The target is a copper chaperone, a small protein that ferries copper inside cells. Its sequence is: MMETVLEVKGMTCGHCKSAVEVAAKEVAGVSEAAADIEQGIATITHDESVNIEDVKQSIEDQGYDVK

The binder is an antibody Fv, which starts as: VH: QVQLVQSGAEVKKPGASVKVSCKGSGYTYTPDDAHWVRQAPGQRLEWIGEINPNDLEKKYNQKFKGRVTLTVDISASTAYMELSSLRSEDTAVYYCARTIGEEFMAIWGQGTLVTVSS VL: DVVMTQSPLSLPVTPGEPASISCRSSQSLLLKRGKNFLNWYLQKPGQSPQLLIYGASNRASGVPDRFSGSGSGTDFTLKISRVEAEDVGVYYCMQHLEFPHTFGQGTKVEIK

Co-folded model of the target and the binder:
């Protein structure tokens, strides 16, 4: 299991944490996702098969920008 | 109906602290943030910070760094803002506000006048 | 900090006529998927602010349909199709994309 930290822009609403976490977990091979509004990051726990760009895209499809 | 009722007006001397309360009613759950905003006489609104009542995550306007503390009492449905080391320029009406779903800062308290006499 | 600039700062209006308020941000408030982090608030005389528009163009719950918002990126507009006496007060735009969240100077709308 690997841990990747993503910078996420636009998590400035009351439900943004859940939306980001759900979007990341929709990618096969992601086991956990934890968004931190104060730091503007999402910490993704995933297996080695995951293409992190797919996780970024899933989060961006919800209306956020991932660096 | 969601309502926010704030504590009453305060008069303080420079160097003192003030703690303003914001009691909510008409809601029983939410990940919705509690925000604090102030308005000095004749000036624009100024965001002070926010606290998420579910996980206690906080974000502060760096202008107030080290002087502001946001807390919540979930059982009392009350958010608090404490501002320390008061200066005359801190004289303002202080508002609490809540985000409801996608409606950012949708519900506002009535405001609390804090006067800091020099 | 993102600077929000409103014009006009004072807007005398005749009831029944349209009104328009401009808001510009020093940075884009638009993210890749089309979301704009721009709200409009009205502060009626002696009252706390109330939300009118969120996401640049969505009316908040209970807001009359004579209020509409438009624009994207850095340029935004609030329109009132037919001003009523109860619409007087100070209108603020606000961005919540960046910390700290920031407000415009306000536009005072009053009956002439």
């Amino acid at each position: 299991m690997m841990e990747t930290v993503l910078e996420v822009k636009g998590m400035t609403c009351g439900h943004c944490k859940s939306a980001v976490e759900v979007a990341a977990k929709e990618v096969a091979g992601v086991s956990e996702a934890a968004a931190d509004i104060e730091q503007g990051i999402a910490t993704i726990t995933h297996d080695e098969s995951v293409n992190i760009e797919d996780v970024k895209q899933s989060i961006e499809d919800q209306g956020y920008d991932v660096k | 109906q969601v309502q926010l009722v704030q504590s009453g007006a305060e008069v303080k001397k420079p160097g003192a602290s003030v703690k303003v309360s914001c009691k909510g009613s008409g809601y029983t759950y939410t990940p919705d943030d509690a925000h604090w905003v102030r308005q000095a006489p004749g000036q624009r609104l100024e965001w002070i910070g926010e606290i998420n009542p579910n996980d206690l995550e906080k974000k502060y306007n760096q202008k107030f760094k080290g002087r502001v503390t946001l807390t919540v009492d979930i059982s009392a449905s009350t958010a608090y803002m404490e501002l320390s080391s008061l200066r005359s320029e801190d004289t303002a009406v202080y508002y609490c506000a809540r985000t409801i779903g996608e409606e950012f800062m949708a519900i506002w308290g009535q405001g609390t006048l804090v006067t800091v006499s020099s | 900090d993102v600077v929000m600039t409103q014009s006009p700062l004072s807007l005398p209006v005749t009831p029944g006529e349209p009104a328009s308020i401009s808001c510009r941000s020093s940075q884009s408030l638009l993210l890749k998927r089309g979301k704009n982090f721009l709200n409009w608030y009205l502060q009626k005389p002696g009252q706390s602010p109330q939300l009118l528009i969120y996401g640049a163009s969505n009316r908040a719950s209970g807001v009359p349909d004579r209020f509409s918002g438009s624009g994207s990126g850095t340029d935004f507009t609030l329109k009132i199709s037919r001003v009523e006496a109860e619409d007087v007060g100070v209108y603020y735009c606000m961005q919540h994309l960046e910390f700290p969240h920031t407000f415009g100077q306000g536009t005072k709308v009053e009956i002439k």

Numbering runs sequentially along each chain, without an antibody scheme. The target's site spans a stretch from K9 to K17, including the loop at T12 and C13, a segment from A35 to E38, and an acidic region around E60, D61 and D65. All structures and outcomes here are computed predictions, not laboratory measurements. Each round alters the best design so far, called the reference, and is compared with it.

Round 1 makes the light-chain substitutions K32R and H96L. Light-chain K32 forms a salt bridge with target E60 and uses its backbone to hydrogen-bond to target D65, while light-chain H96 hydrogen-bonds to target T12. Is predicted binding tighter, looser or the same?

Result: Looser, so the starting design stays. The variant cannot be placed reliably on the target, leaving no contacts to explain the loss.

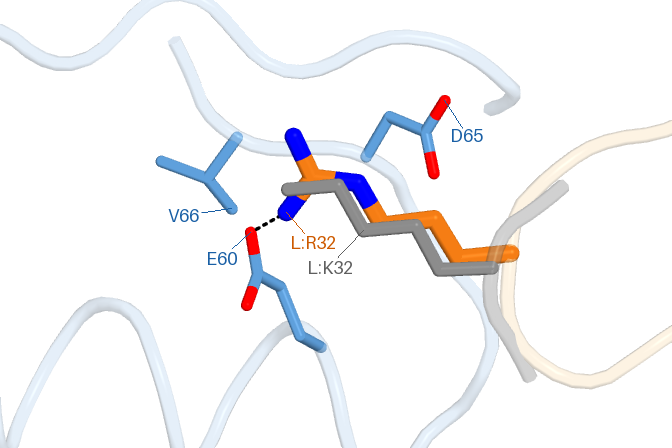
Light-chain K32R is shown with the old side chain gray, the new one orange, and target E60, D65 and V66 blue. Each close-up shows one of several predicted models, with close polar atoms joined by dashes; a bond that most other predictions lack is treated as absent in the text.

Round 2 pairs light-chain E98D and F99I. The glutamate forms a salt bridge with target K9, and the phenylalanine rests against target T12 and I37. What does this do to predicted affinity?

Result: It lowers it sharply, and both are dropped. No dependable structure emerges. The shorter acid may fall short of target K9, or isoleucine may replace the ring poorly.

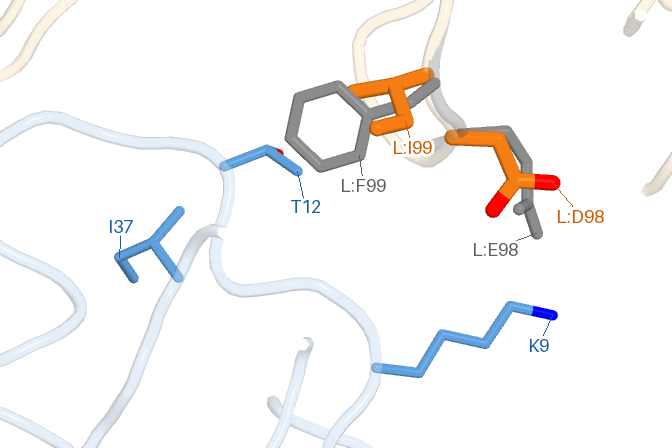
Light-chain F99I and E98D are laid onto the earlier design's pose, beside target K9, T12 and I37.

Round 3 tries light-chain F37L and L97M, where the old residues lie against target G10 and K9, respectively. Does this reduce the binder's modelled hold?

Result: Yes, greatly, and the reference stands. The binding geometry is uncertain, so neither substitution can be singled out.

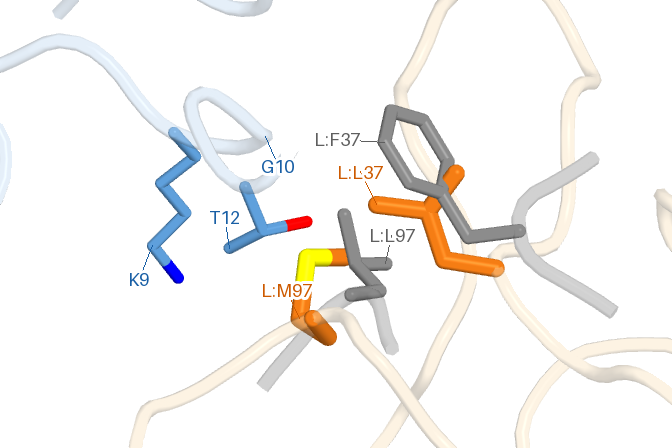
Light-chain L97M and F37L appear with target K9, G10 and T12.

Round 4 makes heavy-chain E50Q, replacing a glutamate that only grazes target I37. What's the verdict?

Result: Favourable: predicted binding improves, and this becomes the reference. Heavy-chain Q50 hydrogen-bonds to the backbone of target T12, while light-chain H96 gives up a hydrogen bond to that threonine. An amide can donate a hydrogen bond where a charged carboxylate cannot, and costs less to bury, which probably explains the gain.

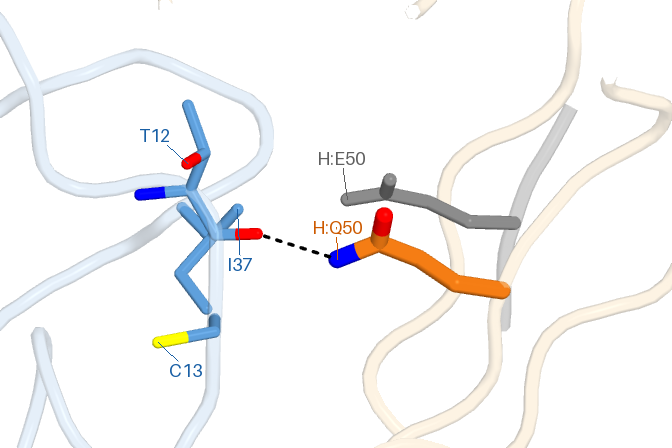
Heavy-chain E50Q appears with target T12, C13 and I37.

Round 5 combines heavy-chain K58R with light-chain F99T. The lysine hardly meets target E38, whereas the phenylalanine covers target T12 and I37. Does the pair improve predicted binding?

Result: No, it makes it far worse and is discarded. No trustworthy pose is available. Both replacements of light-chain F99 accompany large losses, suggesting that its ring matters, though neither is tested alone.

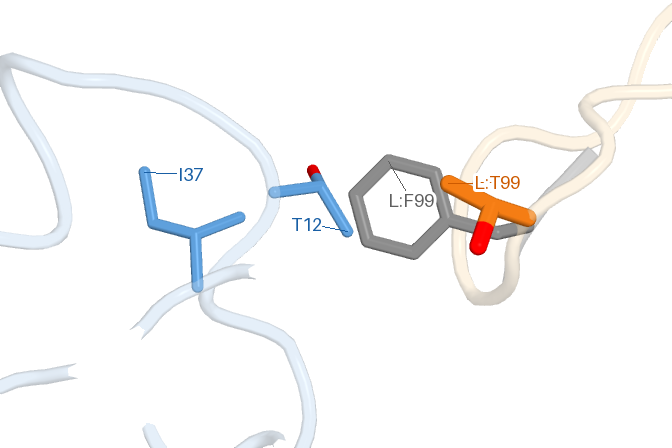
Light-chain F99T is shown beside target T12 and I37.

Round 6 brings heavy-chain D55Y and light-chain L97F. The aspartate forms a salt bridge with target K17, and the leucine leans on target K9. Should we expect tighter, looser or unchanged binding?

Result: Looser in the prediction, so neither is kept. Heavy-chain Y55 lies against target S18 without the salt bridge, and light-chain F97 only brushes target K9 and T12. Heavy-chain E57 also loses contacts with target D36 and E38. The new rings seem not to repay the lost charge pairing and packing.

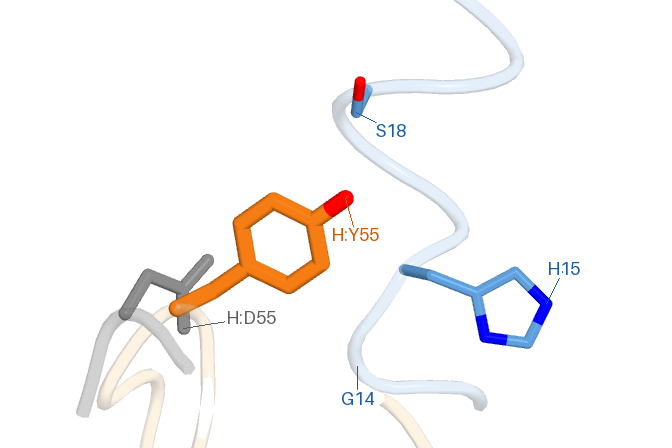
Heavy-chain D55Y appears with target G14, H15 and S18, with the old binder laid onto the new pose.

Round 7 puts light-chain K32R and F37L together. The lysine engages target E60 and D65, and the phenylalanine sits on target G10. What happens to computed affinity?

Result: It falls, and the reference is unchanged. Light-chain R32 forms salt bridges with both target acids and hydrogen-bonds to the backbone of target V66, while light-chain L37 still meets target G10. However, light-chain L31 loses target Y64, and light-chain E98 loses its bridge to target K9. These losses may outweigh the local gains.

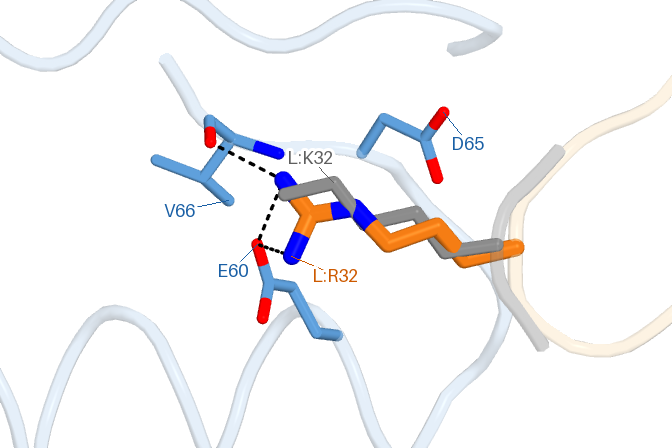
Light-chain K32R is drawn with target E60, D65 and V66.

Round 8 tests heavy-chain E57Q and light-chain R33K. The glutamate pairs with target K17 and bonds to the backbone of target I37 and E38, while lying near the likewise negative target D36. The arginine pairs with target D61 and touches target E60 and G63. Is the predicted hold reduced?

Result: No, it becomes firmer, and both join the reference. Heavy-chain Q57 loses the salt bridge but hydrogen-bonds to the backbone of target A35 and I37, and the backbone of heavy-chain K58 now bonds to target E38. Light-chain K33 retains the bridge to target D61. Relief of repulsion near target D36 is a plausible cause, though the substitutions arrive together.

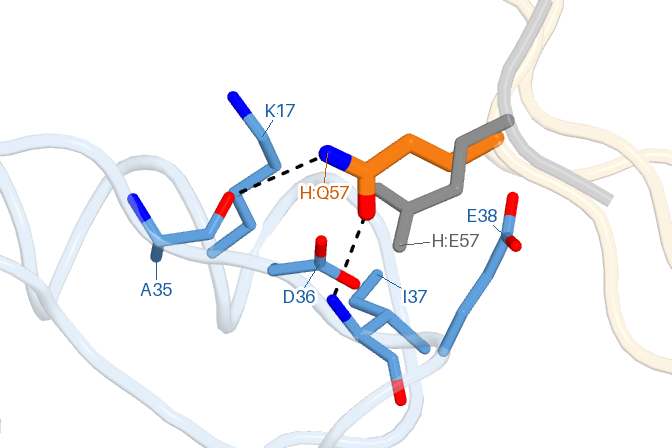
Heavy-chain E57Q appears with target K17, A35, D36, I37 and E38.

Round 9 makes heavy-chain F104L and light-chain L31I. The phenylalanine contacts target C13, and the leucine nestles against target K9, Y64 and D65. What's the verdict on this pair?

Result: Unfavourable, with weaker predicted binding, so both are dropped. Heavy-chain L104 has no lasting target contact. Light-chain I31 trades target K9 for target G63, which light-chain K35 loses. Shorter reach at one position or altered branching at the other could be responsible.

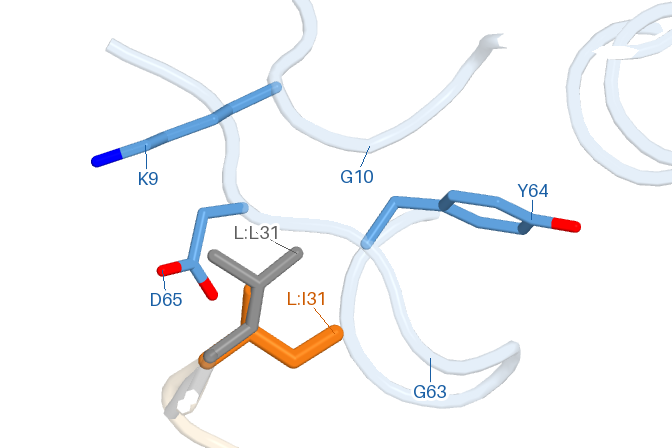
Light-chain L31I is shown among target K9, G10, G63, Y64 and D65.

Round 10 tries light-chain K35V, changing a lysine that rests on target G63. Does it improve modelled binding?

Result: No, it worsens it, and the lysine stays. Light-chain V35 scarcely reaches target G63, although light-chain K33 picks up that contact, and heavy-chain F104 loses its packing against target C13. Valine is probably too short here.

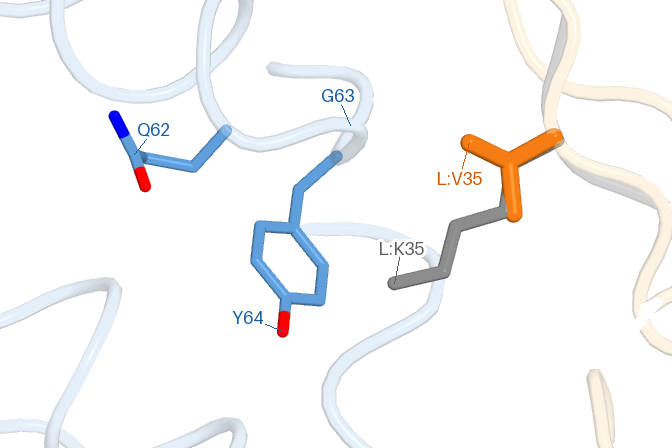
Light-chain K35V appears beside target Q62, G63 and Y64.

Round 11 combines heavy-chain D33L and light-chain H96G. The aspartate touches target C13 and hydrogen-bonds to the backbone of target G14, while the histidine's backbone bonds to target T12. Is computed binding tighter, looser or the same?

Result: Looser, and neither carries forward. Heavy-chain L33 contacts target C13 and G14 without the hydrogen bond, and light-chain G96 only skims target T12. Heavy-chain Q50, D55 and K58 also lose their polar links. Despite some new contacts nearby, the wider network appears disturbed.

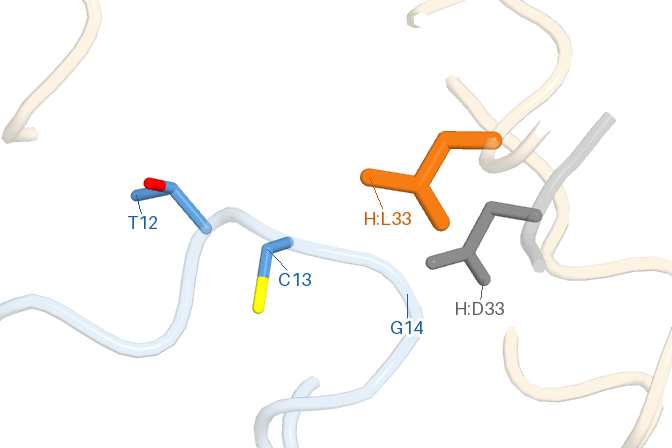
Heavy-chain D33L is drawn with target T12, C13 and G14.

Round 12 makes heavy-chain N52D and light-chain H96S. The asparagine makes faint contact with target G14, and the histidine bonds through its backbone to target T12. What does the pair do to predicted affinity?

Result: It raises it, giving a new reference. Heavy-chain D52 forms a salt bridge with target K17, and light-chain S96 preserves the backbone bond, though heavy-chain F104 slips off target C13. The added charge pair is a likely contributor, but serine's share cannot be separated.

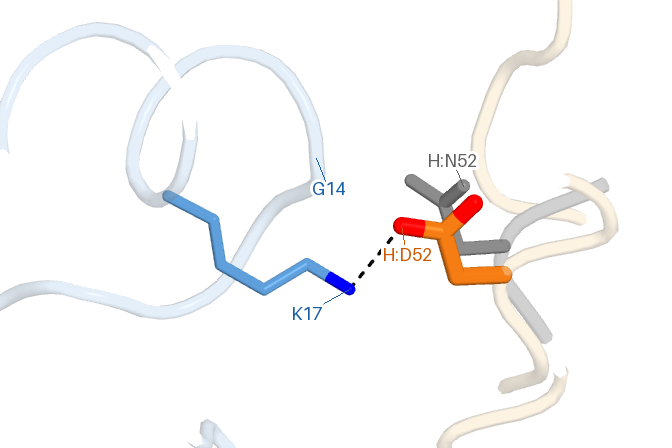
Heavy-chain N52D appears with target G14 and K17.

Round 13 tests heavy-chain T99D and F104M. The threonine has no consistent target contact, and the phenylalanine now only grazes target T12. Does this loosen the modelled hold?

Result: No, the hold becomes firmer, and both enter the reference. Heavy-chain D99 brushes target C13, and heavy-chain M104 brushes target T12 and C13. Such faint contacts explain little. Heavy-chain E102 now settles against target H15, so the benefit may come from a shift in the binder's loop.

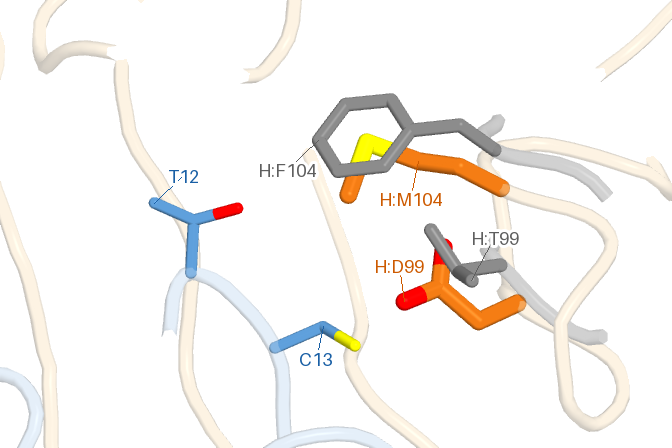
Heavy-chain F104M and T99D are shown with target T12 and C13.

Round 14 makes heavy-chain G101N, at a glycine just within reach of target H15. What's the verdict here?

Result: Neutral. Predicted binding is about the same, and the glycine stays. The asparagine also makes only glancing contact with target H15, and heavy-chain E102 loses its packing there, which casts doubt on that contact's importance.

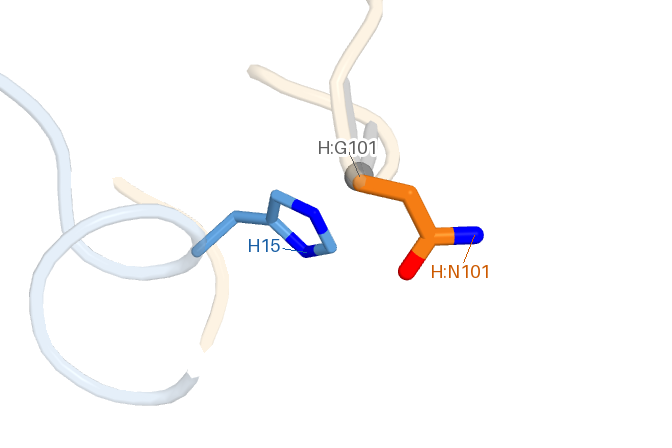
Heavy-chain G101N appears beside target H15.

Round 15 pairs heavy-chain L56G with light-chain K33R. The leucine has no regular partner on the target, while the lysine touches target E60 and pairs with target D61. Does predicted binding improve?

Result: No, the change is roughly neutral, and the reference stands. Heavy-chain G56 finds no partner either, and light-chain R33 keeps the salt bridge. Either positive residue seems to serve, hinting that heavy-chain E57Q drives the gain in round 8.

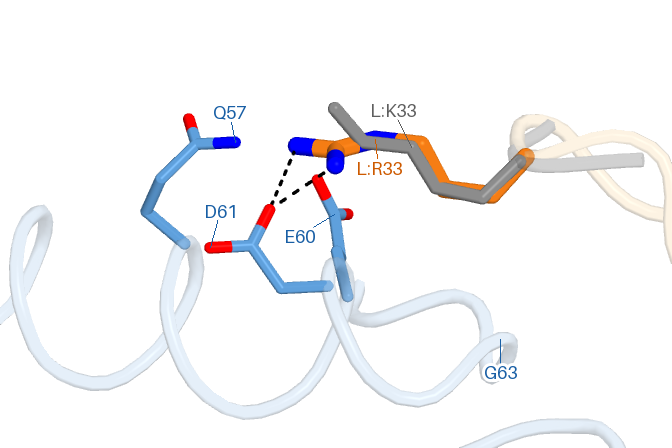
Light-chain K33R is drawn with target Q57, E60, D61 and G63.

The best design overall comes from round 13. It carries heavy-chain E50Q, N52D, E57Q, T99D and F104M, with light-chain R33K and H96S. Its interface is modelled with confidence, and it is predicted to bind far better than the start. Its sequence is: VH: QVQLVQSGAEVKKPGASVKVSCKGSGYTYTPDDAHWVRQAPGQRLEWIGQIDPNDLQKKYNQKFKGRVTLTVDISASTAYMELSSLRSEDTAVYYCARDIGEEMMAIWGQGTLVTVSS VL: DVVMTQSPLSLPVTPGEPASISCRSSQSLLLKKGKNFLNWYLQKPGQSPQLLIYGASNRASGVPDRFSGSGSGTDFTLKISRVEAEDVGVYYCMQSLEFPHTFGQGTKVEIK

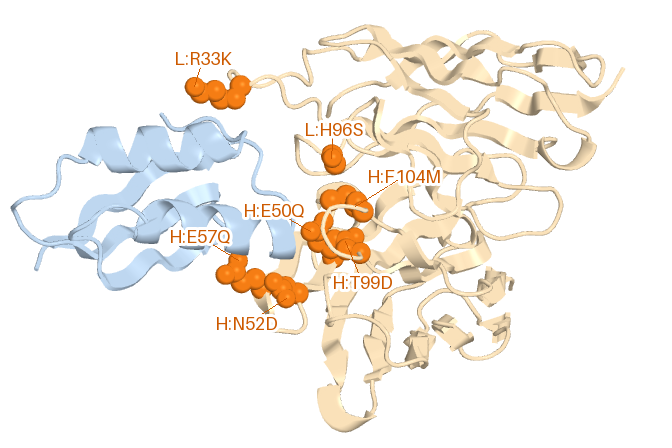
The whole final complex shows the target in pale blue and the binder in pale orange, with side chains that differ from the start as orange spheres.

What does this target want from a binder? On the heavy chain, the predictions favour neutral amides at 50 and 57, bonding to the target's backbone at T12, A35 and I37. They favour aspartates at heavy-chain 52 and 55, facing target K17, and at heavy-chain 33, beside target G14. Heavy-chain D99 and M104 help as a pair, for unclear reasons.

On the light chain, the predictions favour keeping rings at 37 and 99 over target G10 and T12, and leucines at 31 and 97 plus glutamate at 98 around target K9. Light-chain lysines at 32, 33 and 35 suit target E60, D61 and G63, with arginine apparently acceptable at 33. Serine suffices for the backbone bond at light-chain 96.

The predictions argue against placing an acid beside target D36, trading polar links for hydrophobic bulk, or shortening side chains that pack against the target's loops. Most of these preferences rest on paired substitutions, so the clearest evidence is for glutamine over glutamate at heavy-chain 50 and lysine over valine at light-chain 35.